Scientist: How does a nanobody grip a site where hydrophobic side chains lie among acidic ones, and a helix runs beside a strand with exposed backbone? The target is a phage tail protein from Micromonospora, possibly just one domain of it.

Target: MATLTLTKLWINHAGTGAAIAAQSAPGRTRTITTPGQVQTYAAGTRRPIAAGTRDDTYTFTLRLITTAQLDTLTSWIGQPVQIRNDRGLLLHATYFAIDTADIRGEHRYDATITAHTIGPPDEPALVL

Starting nanobody: QVQLVESGGGLVQAGGSLTLSCVASGRTSSLKYMGWFRQAPGKEREFVAAILGRHSGTNYADSVKGRFTISRDDAKNTVYLQMNSLKPEETAVYYCAAVSTLRISRDPDGFDYWGQGTQVTVSS

Backbone model:
């Protein structure tokens, strides 16, 4: 019988292979956007204009991570990582910020990260 | 309220070394993350390096890894940037920045406090 770890994430540094495994909050969100606008022409006709590159992100919250894990995640800001979840997702991505919350009296942190995929969805690419 | 004061800037020959200092004063116990940005004429501010306020976690821009080292002296509320093997393109105003919020990032818009900057000029 397969056992699902419904709230777990693994993050590996792509260059060193170093890893963090942590519980995640529910509500992990995959979002795909394409910047664009609607242009109005003479006579009121409106047409979409796509601008910029498709952005494919994965937002998650790691629960109750240690100081050492937060230090490690901080050192990886802006670097390529691999992100795996308990549902079979594998992303090659980078992130640029960590939103933290101190957990009262425990020297533990919740960390929310929005990771941006590198290349096509679910496939690695080195072009940013 | 936090005040940041940089020192240690100046003129240095290419390949040389320089140490910048940033002294924090005021409500420094609330600071979570301190670091350095730089801005060359006509360019946007660029992240250089940062260090967590009560941790050992550091982060460096790719362009400075292996040459620059950020460190802190908690007793003096001071953050240092040791810059080795300096290149002429690293001529810029270097700014100390700090944040008391719970967001750790390289984005200058995420930093609450800024120093006035110190000029570093690397001659060829």
């Amino acid at each position: 019988m397969a056992t699902l770890t419904l709230t777990k994430l693994w993050i590996n540094h792509a260059g060193t292979g170093a890893a963090i495994a942590a519980q995640s909050a529910p509500g992990r969100t995959r979002t795909i956007t394409t910047p664009g606008q609607v242009q109005t022409y003479a006579a009121g006709t409106r047409r979409p204009i796509a601008a910029g590159t498709r952005d494919d992100t994965y937002t998650f919250t790691l629960r109750l991570i240690t100081t050492a894990q937060l230090d490690t995640l901080t050192s990886w800001i802006g670097q390529p990582v691999q992100i795996r979840n308990d549902r079979g997702l594998l992303l090659h991505a980078t992130y640029f910020a960590i939103d933290t919350a101190d957990i009262r009296g425990e020297h533990r942190y919740d960390a929310t990260i929005t990771a941006h995929t590198i290349g096509p969805p679910d496939e690695p690419a080195l072009v940013l | 309220q936090v005040q940041l004061v940089e020192s240690g800037g100046g003129l240095v020959q290419a390949g040389g070394s320089l140490t910048l200092s940033c002294v924090a004063s005021g409500r420094t116990s609330s600071l979570k993350y301190m670091g350095w940005f730089r801005q060359a004429p006509g360019k946007e501010r660029e992240f250089v390096a940062a260090i967590l306020g009560r941790h050992s976690g550091t982060n460096y821009a790719d362009s400075v890894k292996g040459r620059f080292t950020i460190s802190r002296d908690d007793a003096k509320n001071t953050v240092y940037l040791q810059m080795n093997s300096l290149k002429p393109e690293e001529t810029a105003v270097y700014y100390c920045a700090a944040v008391s919020t719970l967001r750790i990032s390289r984005d200058p818009d995420g930093f609450d406090y800024w120093g006035q900057g110190t000029q570093v000029t690397v001659s060829s």

Colleague: It has to cover the greasy parts while giving buried polar groups a partner. All structures and binding effects here are model predictions, not experimental findings. Numbering runs sequentially along each chain, with no antibody scheme. At the start, CDR2 lies against the target's helical stretch, and CDR3 pairs with its strand.

Scientist: Each round changes the template, the best nanobody so far. What does Lys32Tyr do in CDR1?

Colleague: Lys32 has no lasting contact with the target. The substitution is favored by the calculation and enters the template. Tyr32 hydrogen-bonds to target Thr100, probably a useful new anchor. Binder Thr58 also gains a backbone bond to target Ser75, while binder Ile104 leaves target Leu70.

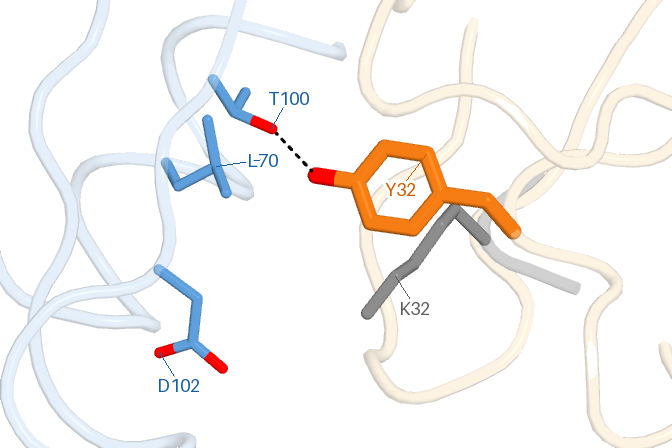
Lys32Tyr near target Leu70, Thr100 and Asp102, with the old side chain gray, the new one orange and target residues blue. Dashes in these pictures mark polar contacts in a single prediction; the text follows the consensus of the predictions, so the two can differ.

Scientist: And Ser56Thr + Leu102Trp?

Colleague: Ser56 in CDR2 hydrogen-bonds to target Asp71, and Leu102 in CDR3 rests against target Thr100, pairing backbones with it. The variant comes out far behind in the prediction, with no reliable binding arrangement. Either larger side chain might crowd its neighbors.

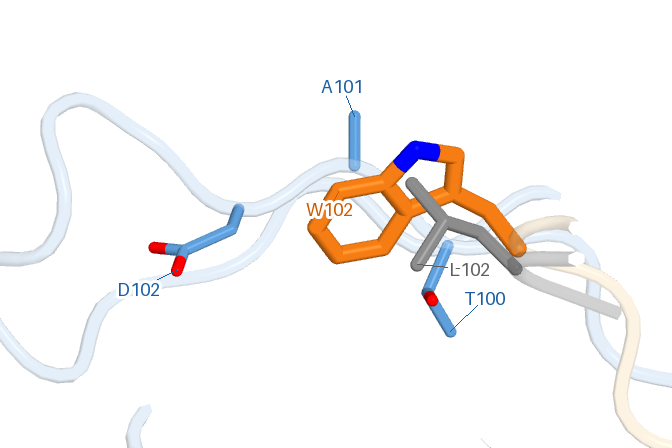
Leu102Trp near target Thr100, Ala101 and Asp102.

Scientist: What about Arg103Asn?

Colleague: This CDR3 arginine lies against target Asp99 and forms a salt bridge with it. The variant is expected to be a much weaker binder, and the model cannot place it confidently. Asparagine is short and neutral, so losing the charge pair is the likely cause.

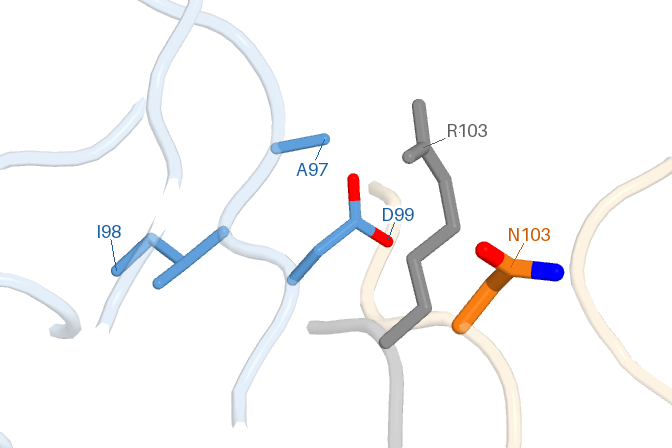
Arg103Asn, overlaid on the template's pose, near target Ala97, Ile98 and Asp99.

Scientist: How does His55Leu fare in CDR2?

Colleague: His55 sits against target Thr67 and Tyr109, hydrogen-bonding to the latter. The change is strongly disfavored by the calculation. Leucine touches both and adds target Leu70, but here that apparently fails to repay the lost hydrogen bond.

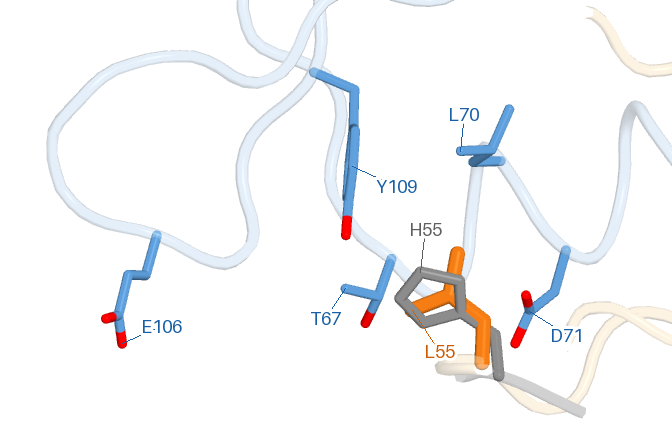
His55Leu near target Thr67, Leu70 and Tyr109.

Scientist: Next door, Ser56Ala?

Colleague: Ser56 bonds to target Asp71 through both side chain and backbone. Alanine comes out behind in the prediction. It only grazes Asp71, and binder Leu52 loses target Thr74. The hydroxyl probably helps hold this loop against the helix.

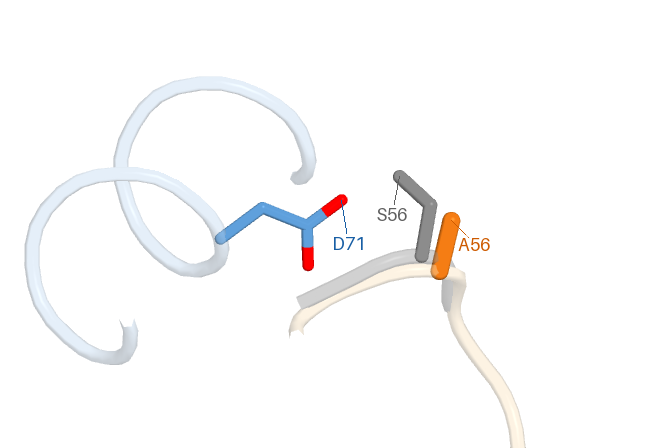
Ser56Ala beside target Asp71.

Scientist: What happens with Tyr33Leu + Ser105Asn?

Colleague: Tyr33 in CDR1 just brushes target Thr74, as Ser105 in CDR3 does target Phe96 and Ala97. The pair is expected to be a far weaker binder and has no dependable pose. Such faint original contacts don't explain why.

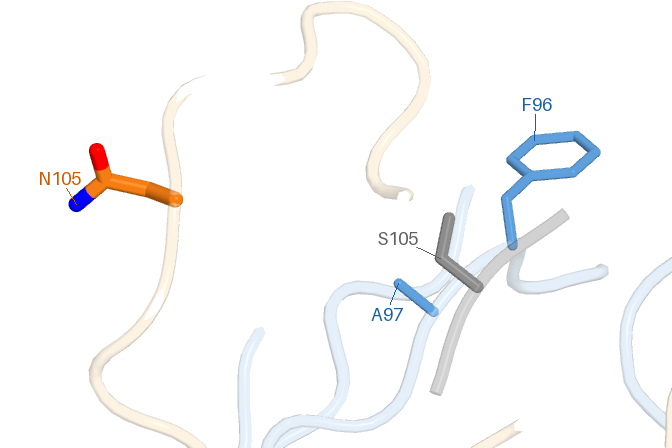
Ser105Asn, overlaid on the template's pose, near target Phe96 and Ala97.

Scientist: And Ser56Gln + Arg106Lys?

Colleague: Ser56 holds target Asp71, while Arg106 in CDR3 leans on target Ile77 and bonds to its backbone. The calculation heavily disfavors the pair and settles on no convincing complex. Glutamine may be too long for the serine's place, though lysine could share the blame.

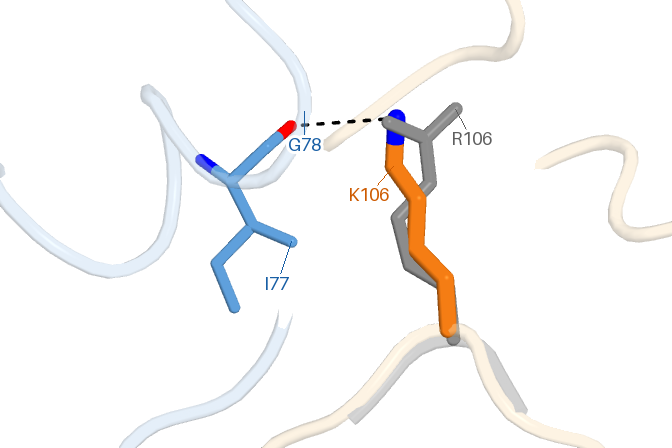
Arg106Lys near target Ile77 and Gly78.

Scientist: What of Leu102Arg + Asp109Asn, both in CDR3?

Colleague: Leu102 pairs with target Thr100, and binder Asp109 makes no steady contact. This comes out ahead in the prediction and becomes the template. Arg102 keeps the backbone pairing and adds a salt bridge to target Asp102, while binder Ser105 settles against target Ala97. Asn109 stays out of contact. Both substitutions make the binder more positive, which plausibly suits this acidic strand, but their effects aren't separated.

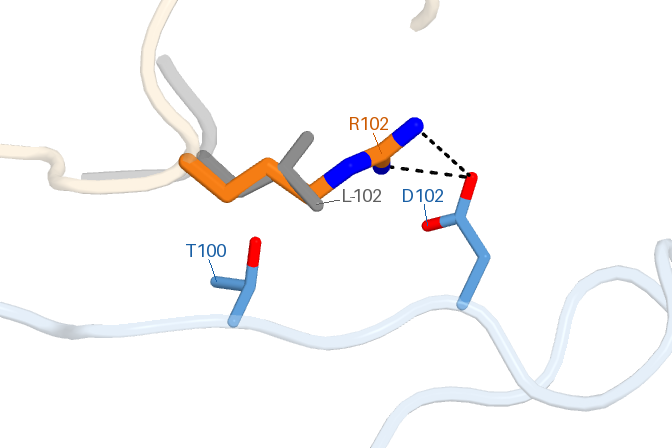
Leu102Arg near target Thr100 and Asp102.

Scientist: Then Arg103Leu + Arg106Val?

Colleague: Arg103 covers target Ala97 and forms the salt bridge to Asp99, while Arg106 holds target Ile77. The variant falls far behind in the prediction, without a trustworthy pose. That fits a need for the Asp99 bridge, although valine's part is unknown.

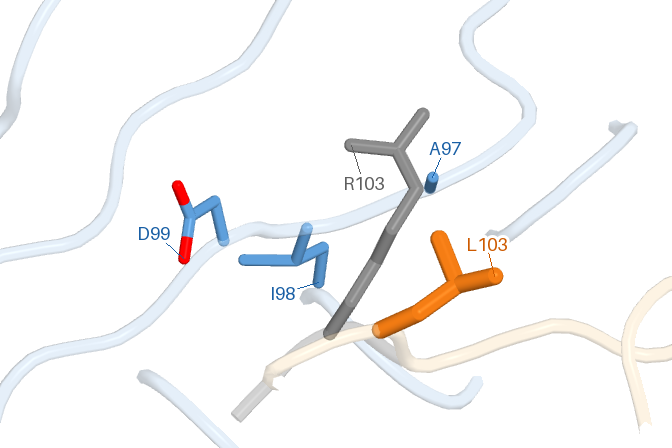
Arg103Leu near target Ala97, Ile98 and Asp99.

Scientist: How does His55Leu do on this template?

Colleague: His55 still touches target Thr67 and hydrogen-bonds to target Tyr109. The variant is expected to be a weaker binder. Leucine meets target Leu70 and Tyr109 but gives up Thr67 and the hydrogen bond, which again seems a poor trade on its own.

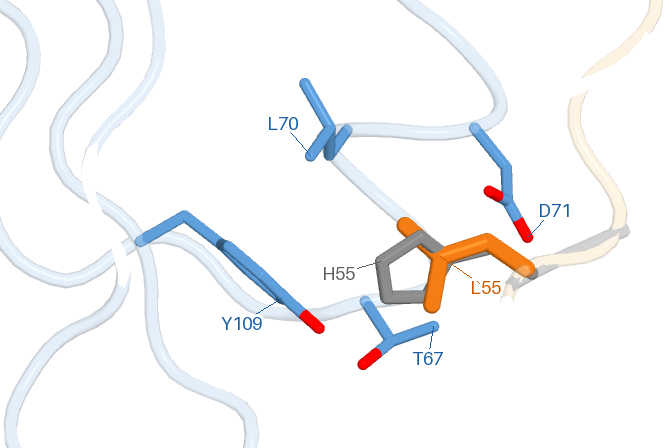
His55Leu among target Thr67, Leu70, Asp71 and Tyr109.

Scientist: And Gly57Glu in CDR2?

Colleague: The backbone of Gly57 bonds to target Asp71. Glutamate is strongly disfavored by the calculation, leaving the placement uncertain. It probably brings bulk and negative charge too close to that aspartate, and the loop may need glycine's flexibility.

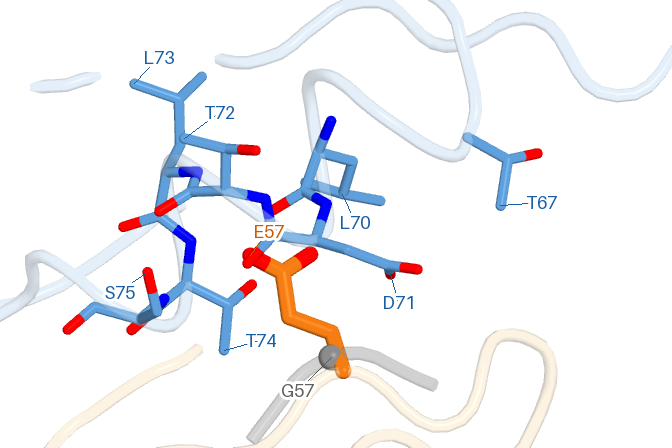
Gly57Glu, overlaid on the template's pose, near target Asp71, Thr74 and Ser75.

Scientist: What about Tyr33Leu + His55Leu + Arg106Ile?

Colleague: Tyr33 now has no stable contact, His55 holds target Thr67 and Tyr109, and Arg106 holds target Ile77. The combination is favored by the calculation, and all three carry forward. Ile106 lies against Ile77 and pairs backbones with target Phe96. Leu55 touches target Thr67, Leu70 and Tyr109, while Leu33 stays clear. Binder Ile104 gains target Leu70 and Thr74, though binder Asn59 and Ser105 lose some packing. Longer strand pairing and better hydrophobic burial may outweigh the histidine's lost bond. No single substitution can take the credit, and two of them appeared in losing variants, so context matters.

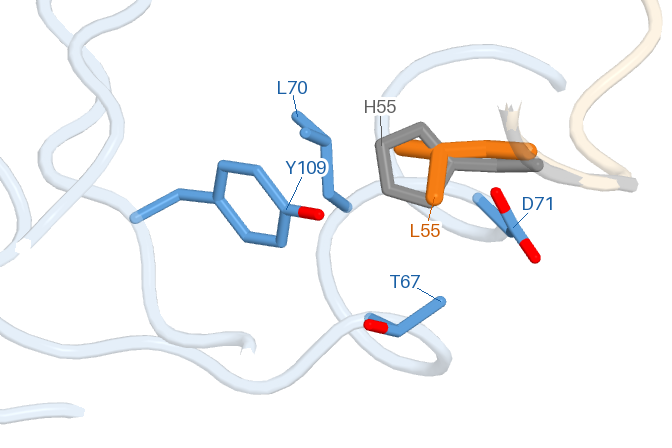
His55Leu beside target Thr67, Leu70, Asp71 and Tyr109.

Scientist: What does Ile106Asp do?

Colleague: Ile106 contacts target Ile77 and the Phe96 backbone. Aspartate is expected to make a much weaker binder, and no clear pose emerges. A short, charged side chain would likely shed water here without finding a partner.

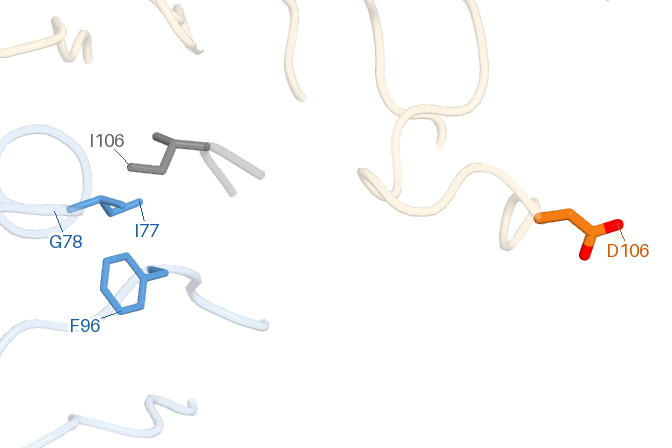
Ile106Asp, overlaid on the template's pose, near target Ile77, Gly78 and Phe96.

Scientist: And Asn59Gln + Ile106Tyr?

Colleague: Asn59 in CDR2 bonds to the target backbone at Thr74, Ser75 and Ile77, and Ile106 holds target Ile77 and Phe96. The pair comes out far behind in the prediction. Gln59 keeps only Ser75. Tyr106 touches target Thr74 and Ile77 but loses the Phe96 pairing. Binder Ser105 gains target Phe96 and Ala97, yet binder Tyr32, Leu55 and Ser56 each lose contact. The larger residues may shift the whole fit.

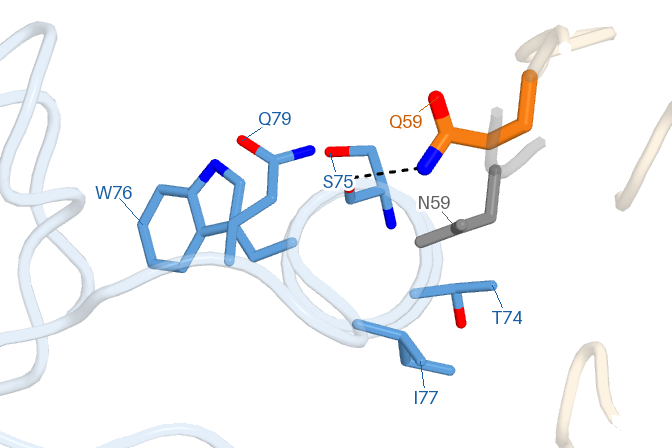
Asn59Gln near target Thr74, Ser75 and Ile77.

Scientist: How about Leu55Ile + Arg102Leu + Ile104Phe?

Colleague: Leu55 touches target Thr67, Leu70 and Tyr109, and Arg102 binds target Thr100 and Asp102. Ile104 nestles among target Leu70, Thr74, Ile77, Ile98 and Thr100, pairing backbones with Ile98. The calculation strongly disfavors the set and finds no credible pose. Phenylalanine may overfill that pocket, but the lost salt bridge and altered branching at 55 could also matter.

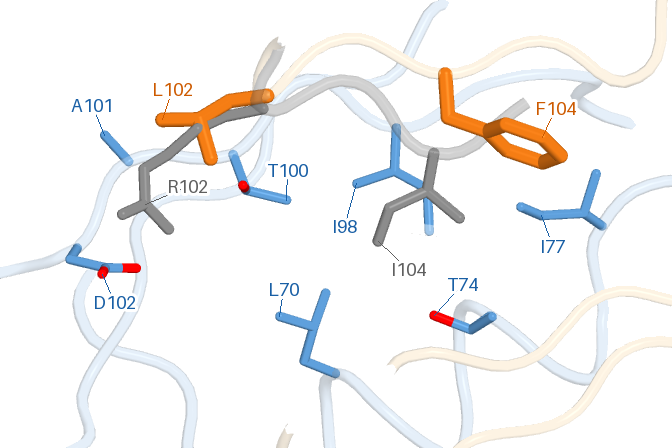
Ile104Phe and Arg102Leu, overlaid on the template's pose, near target Leu70, Ile77, Ile98, Thr100 and Asp102.

Scientist: What about Ser105Thr + Gly110Asp in CDR3?

Colleague: Ser105 only skims target Phe96 and Ala97, and Gly110 has no regular partner. The variant is expected to be a stronger binder and becomes the template. Thr105 bonds to the Phe96 backbone and packs against Ala97, which Asp110 merely brushes. Binder Arg102 adds side-chain bonds to target Thr100, while binder Leu52 loses target Thr74 and Leu55 loses target Thr67 and Leu70. Threonine's liking for strands may help, though Asp110 could contribute.

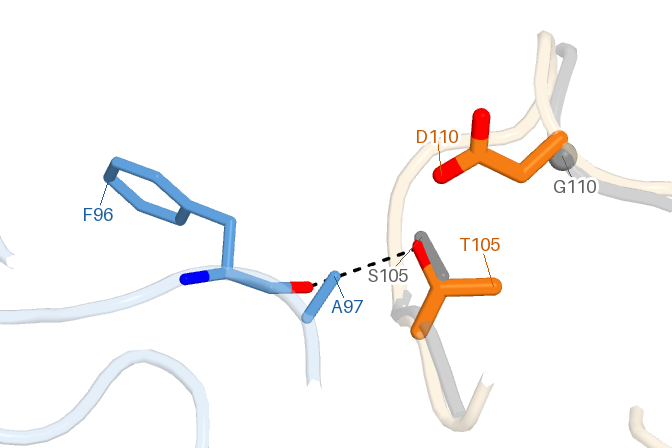
Ser105Thr and Gly110Asp near target Phe96 and Ala97.

Scientist: And Arg102Lys?

Colleague: Arg102 bonds to target Thr100 and forms a salt bridge with target Asp102. Lysine comes out about level in the prediction, so the template stays. It keeps the backbone pairing and the bridge, suggesting these matter more than arginine's extra hydrogen bonds.

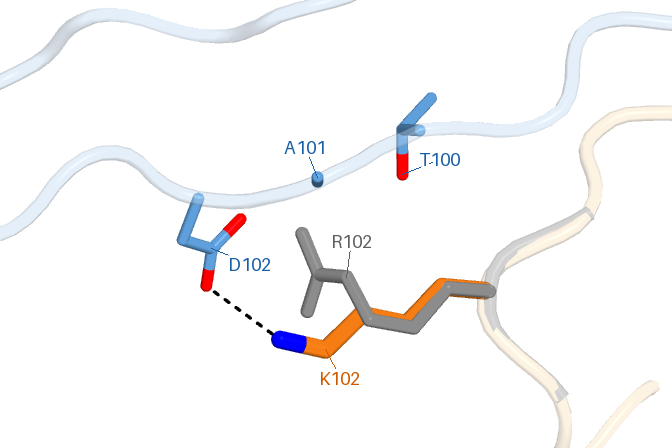
Arg102Lys near target Thr100, Ala101 and Asp102.

Scientist: What happens with Tyr32Arg + Thr58Pro + Asp110Glu?

Colleague: Tyr32 bonds to target Thr100. Thr58 lightly touches target Thr74 and Ser75, as Asp110 does target Ala97. The variant is heavily disfavored by the calculation and cannot be placed with confidence. Proline might distort CDR2, or the tyrosine anchor might be missed.

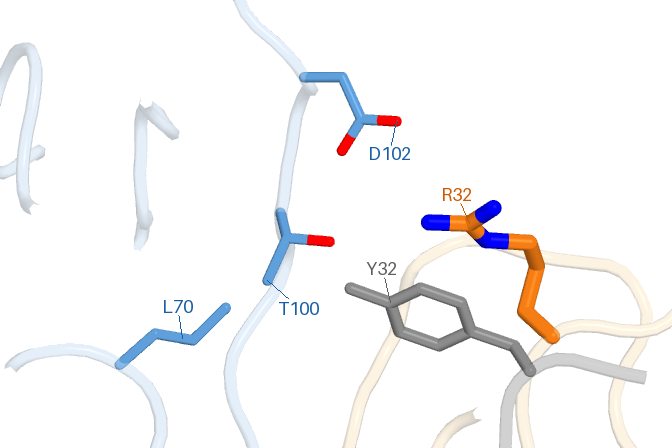
Tyr32Arg near target Leu70, Thr100 and Asp102.

Scientist: Which design is best overall?

Colleague: The one carrying Lys32Tyr + Tyr33Leu + His55Leu + Leu102Arg + Ser105Thr + Arg106Ile + Asp109Asn + Gly110Asp. It comes out far ahead of the start in the prediction, with a confidently modelled interface.

Final nanobody: QVQLVESGGGLVQAGGSLTLSCVASGRTSSLYLMGWFRQAPGKEREFVAAILGRLSGTNYADSVKGRFTISRDDAKNTVYLQMNSLKPEETAVYYCAAVSTRRITIDPNDFDYWGQGTQVTVSS

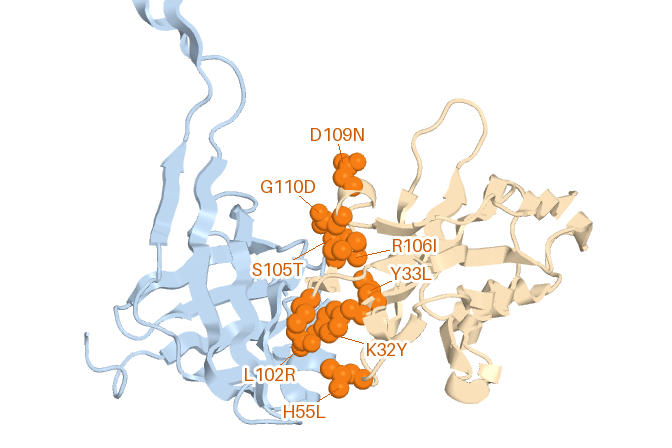
The whole final complex, with the target pale blue, the binder pale orange and side chains that differ from the start as orange spheres.

Scientist: So what does this target want from a binder?

Colleague: The predictions favor a CDR3 that pairs backbones with target Phe96, Ile98 and Thr100. On the binder, that goes with arginine or lysine at 102 facing target Asp102, and arginine at 103 facing target Asp99. Ile104 fills the hydrophobic pocket between helix and strand, Thr105 bonds to the target backbone, and Ile106 covers target Ile77.

Elsewhere they favor binder Tyr32 for target Thr100, small Ser56 and Gly57 beside target Asp71, and Asn59 for the backbone at the helix's end. Leucine at 55 comes out ahead only alongside other substitutions. They argue against acids at binder 57 or 106 and against removing the charge at 103. Bulkier residues at 56, 59 and 104 also look risky, though that evidence comes only from combined substitutions.